Side-Chain Substitutions in a Nanobody against a Gmad2 Immunoglobulin-like Domain

An aspartate in a surface loop, with a second aspartate just before it and a glutamate two residues after, gives one face of this target its most distinctive feature: a cluster of negative charge. The target is a Gmad2 immunoglobulin-like domain-containing protein from Bacillaceae, and the sequence shown may be one domain of it.

Target sequence: MIRDNQVIAGYARAFEANVLYQVVDDNEVVVTNETFTTAEYGAPSYSRFRDSIRFDRQPTTNRGELLGYTRSAMDGSIQDLVQTRVFFG

The binder is a nanobody, a single antibody domain that makes contact largely through three loops, CDR1, CDR2 and CDR3.

Starting nanobody: QVQLQESGGGLVQPGGSLRLSCAASGSVFRAADAGWYRQAPGKQREPVAISNSGGRPYYAEPVKGRFTISRDNAQNKVYLQMNSLKPEDTAVYYCWLFSLRSATDSWGQGTQVTVSS

Predicted complex (target, then binder):
């Protein structure tokens, strides 16, 4: 269950400290706009992060995806994409 | 499967302007990066301008200040306003979309832009 201001924590595989995420629902509504978070410590294979999720829009379905990724400094393309199923509560 | 259709290409004199439009069919535009690549004869396809989902737009160095990308998520369209066109902008321009949820990209068929005296 994810609510507005829900704290999330996890691991990212990027070596950079600049991990991004969005939350989208099953109707492709962007519930949380692309948000910058910083890894708590810089383990080479995994970096832990913690952030509060803010709802920029209300979800229109009871399920969606938390999308975590980095963007290339060269052209802004999405890299290291991880998709996690979420439920809105 | 997303289908992309470009329009707005054509022949224009140096210094002129064109506006390219790309219409996306299917369900996936809001959680997507969308934009434009181009390919000139004998060259590899290269990015021109990309409207990131929720992020700042990317512009290739040769077009900064002359080209402006915009998108209309409600109508599933992305636009490229091309001003101060130069002969070196001559290329086939391809609409491109990357869906974040499916982690796949889609390409249009391309529209020719020719800048010539």
């Amino acid at each position: 269950m994810i609510r507005d201001n829900q704290v999330i924590a996890g691991y990212a595989r990027a070596f950079e400290a600049n991990v991004l995420y969005q939350v989208v629902d099953d109707n492709e509504v962007v519930v949380t706009n692309e948000t910058f978070t910083t890894a708590e410590y810089g383990a080479p294979s995994y970096s832990r992060f913690r952030d509060s999720i803010r709802f920029d829009r209300q979800p229109t379905t009871n399920r969606g995806e938390l999308l975590g990724y980095t963007r290339s400094a060269m052209d802004g393309s999405i890299q290291d994409l991880v998709q996690t199923r979420v439920f809105f509560g | 499967q997303v289908q992309l259709q470009e329009s707005g290409g054509g022949l224009v004199q140096p210094g002129g302007s064109l506006r390219l439009s790309c219409a996306a069919s299917g369900s996936v535009f809001r959680a997507a990066d969308a934009g434009w690549y181009r390919q000139a004869p004998g060259k590899q396809r290269e990015p021109v301008a990309i409207s990131n989902s929720g992020g700042r737009p990317y512009y290739a160095e040769p077009v900064k200040g002359r080209f402006t990308i915009s998108r209309d998520n409600a109508q599933n369209k992305v636009y490229l306003q091309m001003n101060s066109l130069k002969p070196e902008d001559t290329a086939v321009y391809y609409c491109w979309l990357f869906s974040l949820r499916s982690a796949t990209d889609s390409w249009g068929q391309g529209t020719q832009v020719t800048v010539s005296s």

Residues are numbered sequentially along each chain, not by an antibody scheme. The loop aspartate is the target's D26, and its acidic neighbours are D25 and E28. The same face has another acid, E65, a nonpolar patch of L67, Y69 and I78, and a basic residue, R71. No laboratory test was made: the structures and the effects on binding are all computed. The model could not place the starting nanobody dependably on the target, so its contacts were unknown. It served as the first baseline.

Design 1. The substitution Y58P, in CDR2, was predicted to weaken binding, and the baseline was kept. Neither version had a dependable placement, so no contact can be cited. Proline has neither the aromatic ring nor the hydroxyl of tyrosine, and the loss of that large side chain may have been the cost.

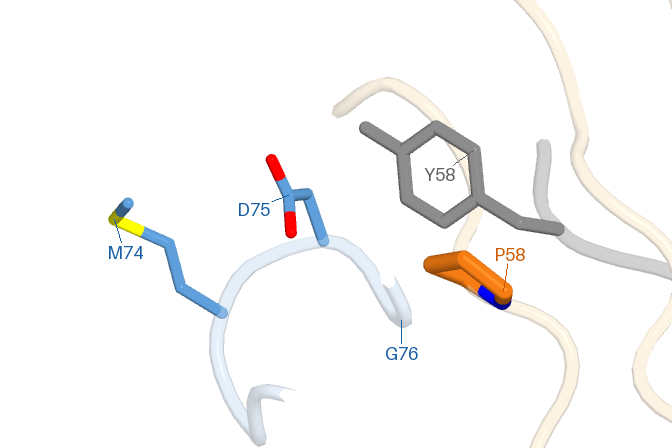
Close-up of Y58P near the target's M74, D75 and G76, with the old side chain in gray, the new one in orange and the target's residues in blue. In every panel, a dashed line is a polar contact in that particular model; the text follows the consensus of the predictions, so the two can differ.

Design 2. A103Y put a large aromatic side chain in place of a small one in CDR3. It was predicted to be harmful, and the baseline stayed as it was. The contacts were again unresolved before and after. A bulky, rather rigid ring may have been hard to accommodate at this position.

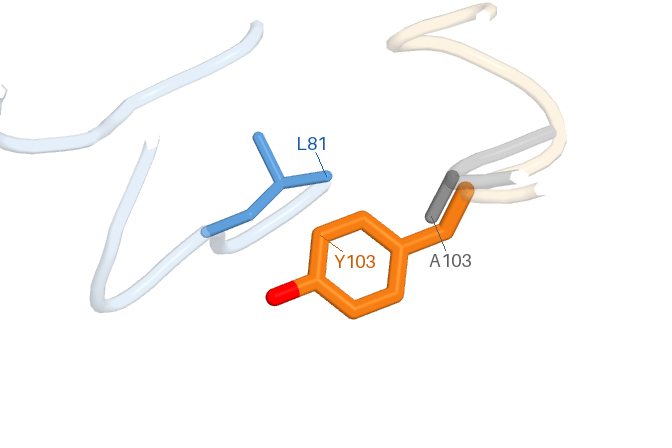
Close-up of A103Y near the target's L81.

Design 3. With the substitution F98L in CDR3, the modelled interaction got weaker than the baseline's, so F98 was retained. Leucine is nonpolar, as phenylalanine is, but smaller and not aromatic. With no reliable contacts for either version, the most that can be inferred is that the ring itself mattered.

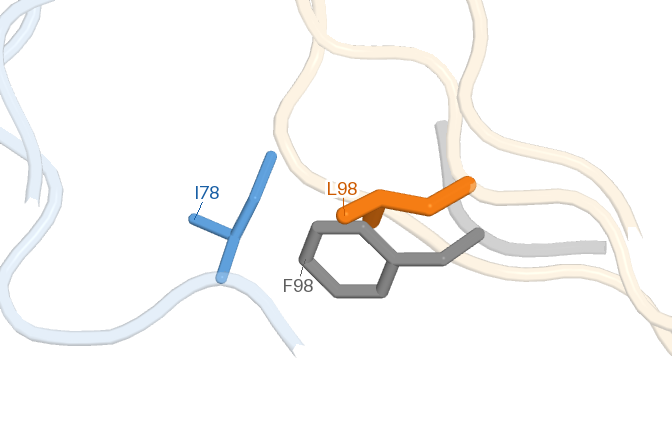
Close-up of F98L near the target's I78.

Design 4. R30Q, in CDR1, was predicted to be harmless: it ranked about level with the baseline, which was left unchanged. Glutamine is polar but uncharged, so the positive charge of R30 was perhaps not essential here. The placement was too uncertain to show what either side chain touched.

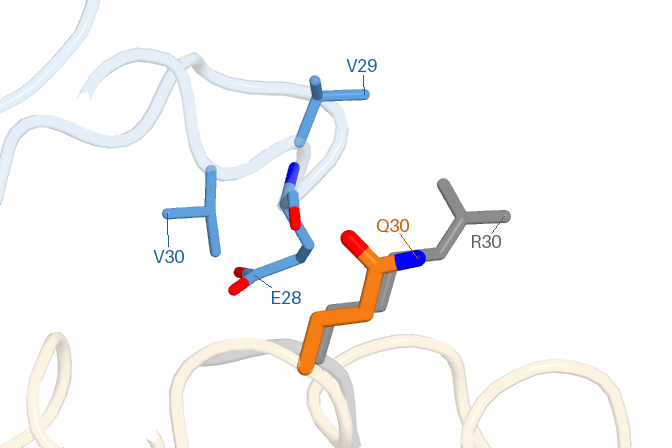
Close-up of R30Q near the target's E28, V29 and V30.

Design 5. The substitution N52Y, in CDR2, was predicted to weaken binding relative to the baseline, and N52 was kept. It exchanged a compact polar side chain for a much larger aromatic one. Size may have been the problem, although no dependable contacts were available to confirm it.

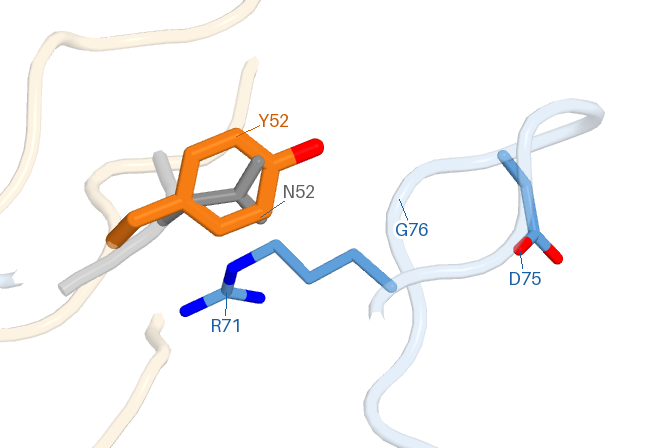
Close-up of N52Y near the target's R71, D75 and G76.

Design 6. N52T, in CDR2, was predicted to strengthen binding, and it was carried forward as the new baseline. The model could now place the nanobody, with T52 lightly touching the target's E34 and R71. Threonine is compact and keeps a polar hydroxyl, which may suit these two charged neighbours. Such slight contacts explain only part of the gain.

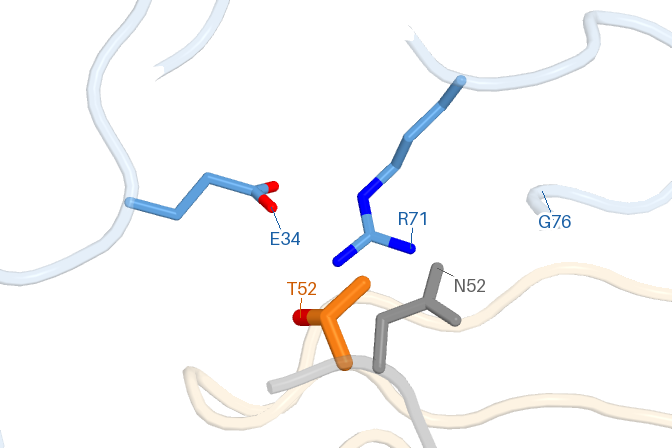
Close-up of N52T near the target's E34, R71 and G76.

Design 7. The substitution A103F, in CDR3, was predicted to be severely harmful, and the baseline kept A103. That alanine made only light contact with the target's L81. Phenylalanine is nonpolar and might seem a match for leucine, yet the dependable placement was lost. As with A103Y, the bulk of an aromatic ring is a plausible cause.

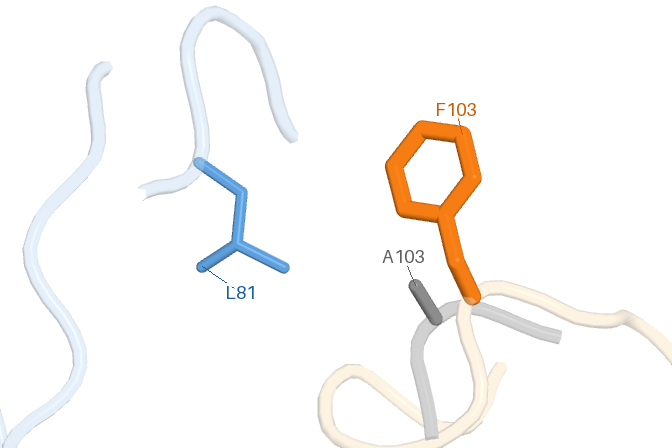
Close-up of A103F near the target's L81.

Design 8. With R101I in CDR3, the modelled interaction got far weaker, and the baseline was unchanged. R101 had formed salt bridges with the target's D26, E28 and E65, and its backbone had hydrogen-bonded to Q83, despite the like charge of R85 nearby. Isoleucine carries no charge and cannot form salt bridges, which probably accounts for much of the loss. No dependable placement remained.

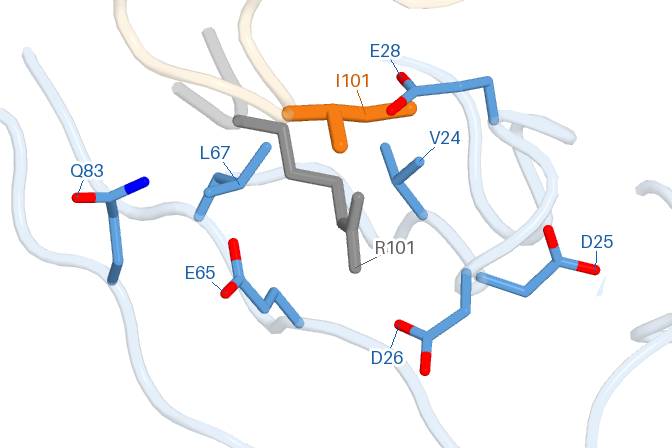
Close-up of R101I, laid onto the earlier design's pose, with the target's V24, D25, D26, E28, E65, L67 and Q83.

Design 9. Three substitutions were combined: S53R and Y58H in CDR2, and A103G in CDR3. Together they were predicted to be severely harmful, and none was kept. In the baseline, Y58 packed against the target's R71, D75 and G76, while S53 lightly touched Q22 and A103 lightly touched L81. Histidine's smaller ring may have filled the space at Y58 less well, but the three effects were not separated.

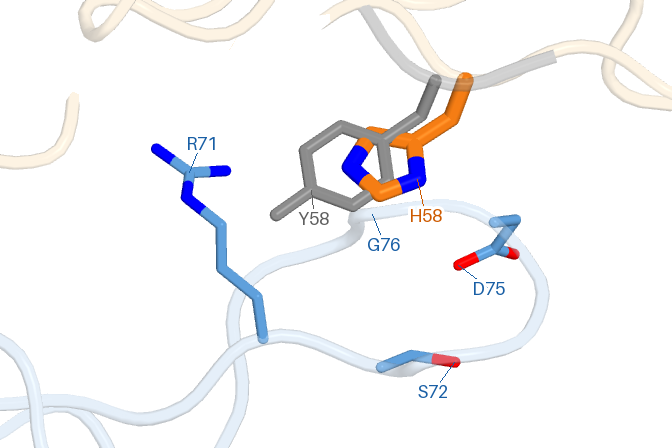
Close-up of Y58H near the target's R71, S72, D75 and G76.

Design 10. This design joined R30Y in CDR1 to R101Q and S102Y in CDR3. It was predicted to weaken binding greatly, so the baseline stood. R101 had bridged the three acids D26, E28 and E65, whereas R30 only brushed the target's N27 to V30 and S102 only brushed Q83. Glutamine is neutral, so the lost salt bridges may have weighed heavily, though the shares of the other two changes are unknown.

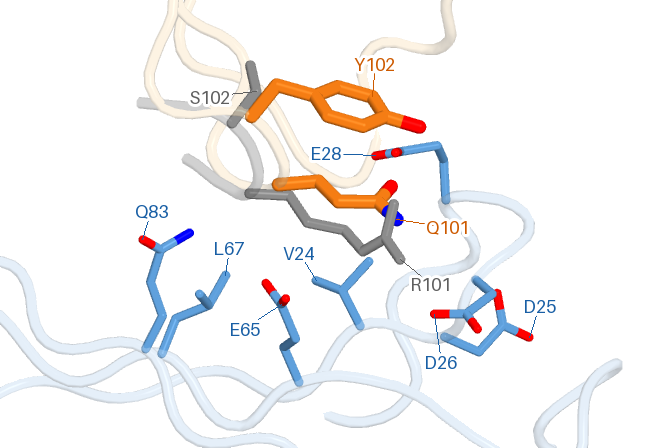
Close-up of R101Q and S102Y, laid onto the earlier design's pose, with the target's V24, D25, D26, E28, E65, L67 and Q83.

Design 11. The substitution L100Q, in CDR3, was predicted to be severely harmful, and the baseline was retained. L100 had packed against the nonpolar patch formed by the target's L67, Y69 and I78, and its backbone had hydrogen-bonded to Q83. Glutamine is similar in length but polar, and probably a poor match for that patch.

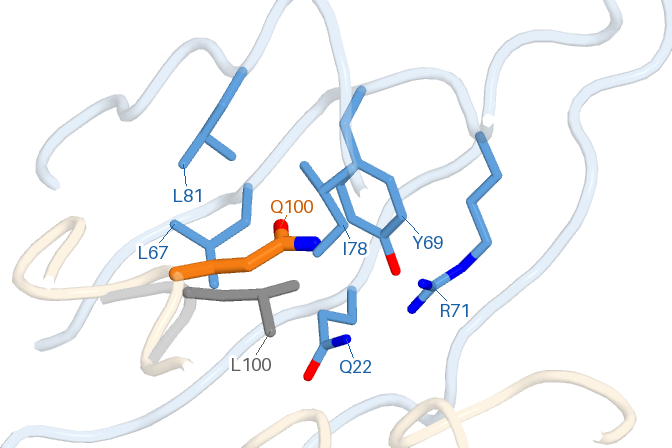
Close-up of L100Q, laid onto the earlier design's pose, with the target's Q22, L67, Y69, R71, I78 and L81.

Design 12. R101G, in CDR3, made the modelled interaction far weaker, and R101 stayed in the baseline. Glycine has no side chain with which to reach the target's D26, E28 and E65. The loss of all three salt bridges is the likeliest reason, in keeping with the result for R101I.

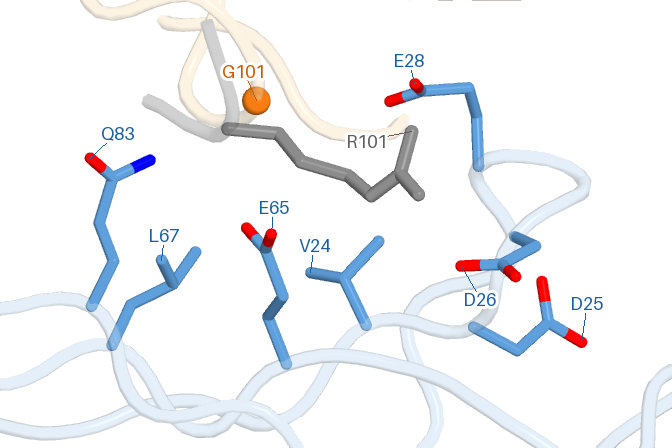
Close-up of R101G, laid onto the earlier design's pose, with the target's V24, D25, D26, E28, E65, L67 and Q83.

Design 13. One substitution was made in each loop: A31P in CDR1, R56N in CDR2 and R101L in CDR3. The combination was predicted to be severely harmful, and the baseline did not change. A31 had packed on the target's V24, and R56 had lightly touched F36. Leucine cannot replace the charge of R101 beside the acids, which may explain part of the loss; the rest cannot be assigned.

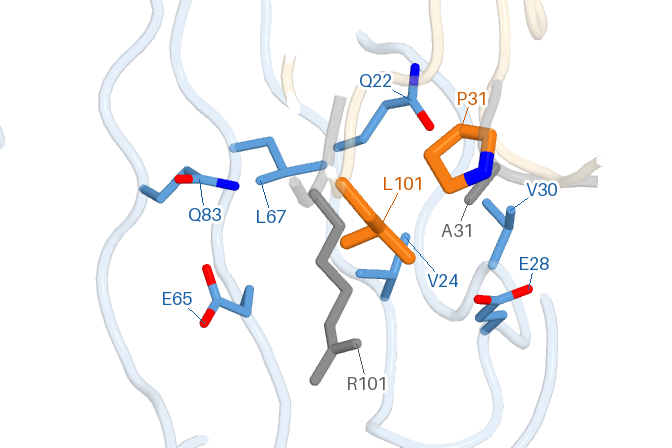
Close-up of R101L and A31P near the target's Q22, V24, E28, V30, E65, L67 and Q83.

Design 14. R30W in CDR1 was combined with L100M and R101N in CDR3. Binding was predicted to weaken greatly, and all three substitutions were dropped. Methionine is nonpolar, as L100 is, but asparagine is shorter than arginine and uncharged. The missing charge at 101 may again have been costly, although this design does not isolate it.

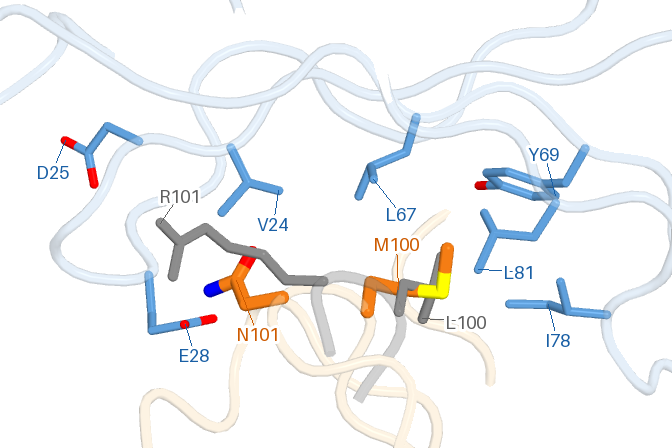
Close-up of R101N and L100M, laid onto the earlier design's pose, with the target's V24, D25, E28, L67, Y69, I78 and L81.

Design 15. I50R in CDR2 and S99H in CDR3 were introduced together. The pair was predicted to be helpful and became part of the new baseline. I50 had only lightly touched the target's D75 and S77; R50 hydrogen-bonded to the backbone of D75 and packed on G76 and S77, though close to the like charge of R71. S99 had made no steady contact, while H99 hydrogen-bonded to E28. The binder's P47 lost its packing on D75. The new polar contacts may explain the gain, but the two substitutions were not separated.

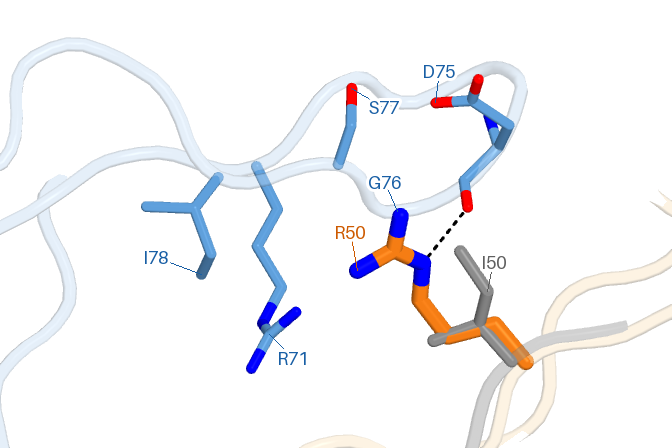
Close-up of I50R near the target's R71, D75, G76, S77 and I78.

Design 16. The substitution A32S, in CDR1, was predicted to strengthen binding, and it was carried into the baseline. Neither A32 nor S32 made a steady contact with the target. Serine adds a small hydroxyl, but the contacts do not explain why that should help.

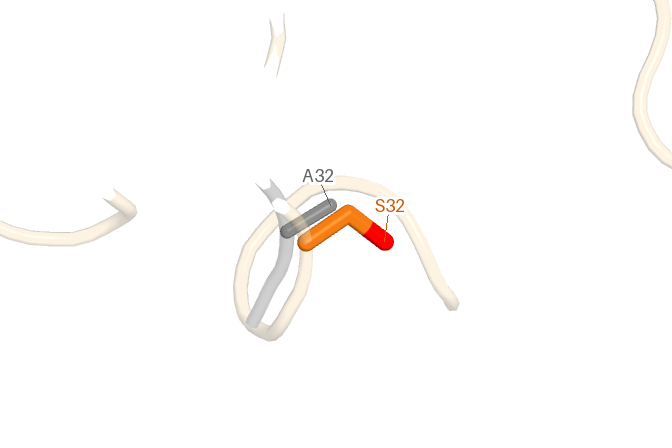
Close-up of A32S, with no target residue close enough to be drawn.

Design 17. S27D and A31I, both in CDR1, were predicted to be harmful in combination, and the baseline was kept. The binder's residue 27 lightly touched the target's N27 and E28 before and after. I31 packed more fully than A31 had, on Q22, V24, V30 and L67, and R101 gained contacts with D25 and E65, but H99 no longer packed on E28. More contact did not mean a better prediction. The negative charge of D27 near E28 may have been unfavourable, though neither change was tested alone.

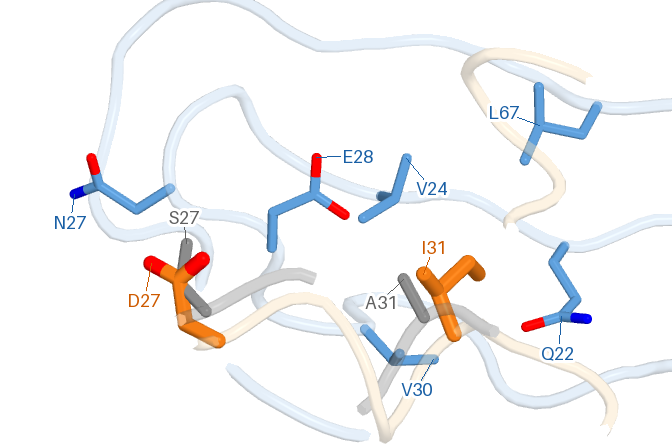
Close-up of A31I and S27D near the target's Q22, V24, N27, E28, V30 and L67.

Design 18. R50I, in CDR2, was predicted to be neutral, and the baseline retained R50. Isoleucine gave up the hydrogen bond to the backbone of the target's D75 and kept only light contact with D75, G76 and S77. It also removed the like charge near R71, and P47 packed on D75 again. These losses and gains may have roughly cancelled.

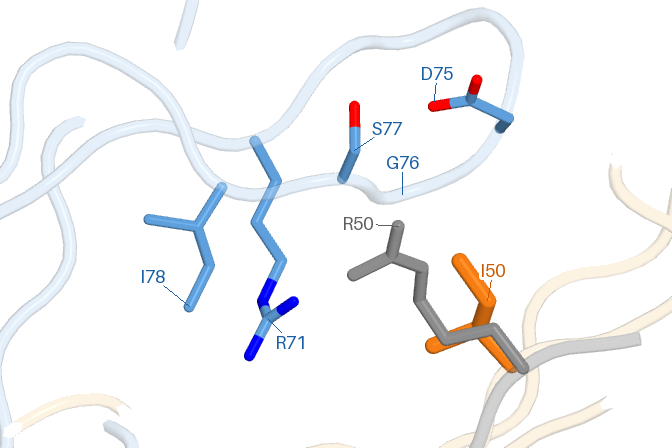
Close-up of R50I near the target's R71, D75, G76, S77 and I78.

Design 19. S53T in CDR2 was combined with A103R and D105E in CDR3. The modelled interaction got stronger, and all three substitutions entered the baseline. S53 had lightly touched the target's Q22; T53 hydrogen-bonded to Q22 and packed on E34. A103 had lightly touched L81; R103 packed on L81 and hydrogen-bonded to its backbone and to Q83. Residue 105 made no steady contact either way, while R101 gained a hydrogen bond to the backbone of D25 and packing on E65. The added polar contacts are a likely source of the gain, but no single substitution can be credited.

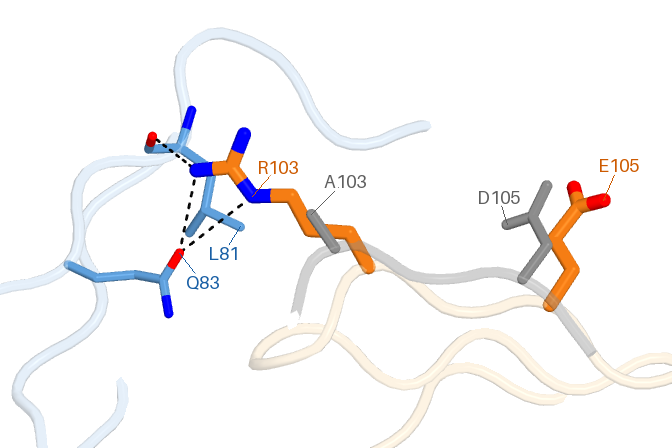
Close-up of A103R and D105E near the target's L81 and Q83.

The last baseline, design 19, was the best overall and was predicted to bind far better than the starting nanobody. It combined N52T, I50R, S99H, A32S, S53T, A103R and D105E.

Final nanobody: QVQLQESGGGLVQPGGSLRLSCAASGSVFRASDAGWYRQAPGKQREPVARSTTGGRPYYAEPVKGRFTISRDNAQNKVYLQMNSLKPEDTAVYYCWLFHLRSRTESWGQGTQVTVSS

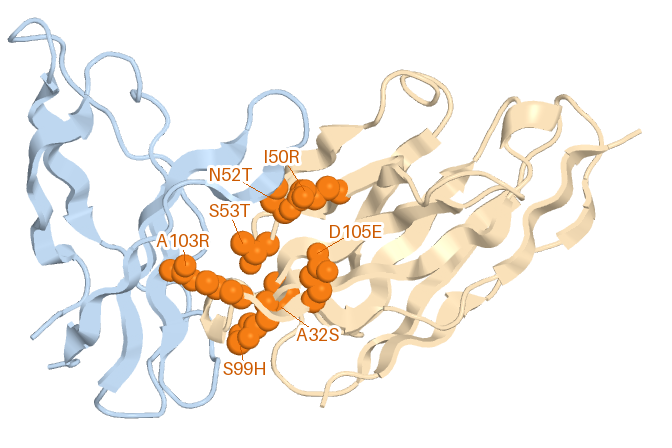
The whole final complex, with the target in pale blue, the binder in pale orange and the side chains that differ from the start shown as orange spheres.

What this target wants from a binder, as far as the predictions go, is first a positive charge facing its acids. The predictions favor arginine at binder position 101, where it meets D26, E28 and E65. Isoleucine and glycine each failed there alone, and glutamine, leucine and asparagine failed in combinations.

Beside that charge, the nonpolar patch favors leucine at 100, against Y69 and I78, and an aromatic ring at 98, against I78. Polar glutamine at 100 and the smaller leucine at 98 are best avoided. Tyrosine is favored at 58, where it packs on D75 and G76; proline was worse alone, and histidine failed only in company.

Near E34 and R71, position 52 favors compact, polar threonine over asparagine or bulky tyrosine. Threonine at 53 and arginine at 103 look promising for Q22, L81 and Q83, but they were tested only together. Aromatic rings at 103 are to be avoided. Histidine at 99 offers a partner for E28, again with shared credit, while position 50 tolerated either arginine or isoleucine in the later background.

In CDR1, serine at 32 was favored for reasons the contacts do not reveal, and position 30 accepted glutamine as readily as arginine. D33, which forms a salt bridge with R71 in the final model, was never varied, so its importance remains untested. Added negative charge near E28 deserves caution rather than a firm rule.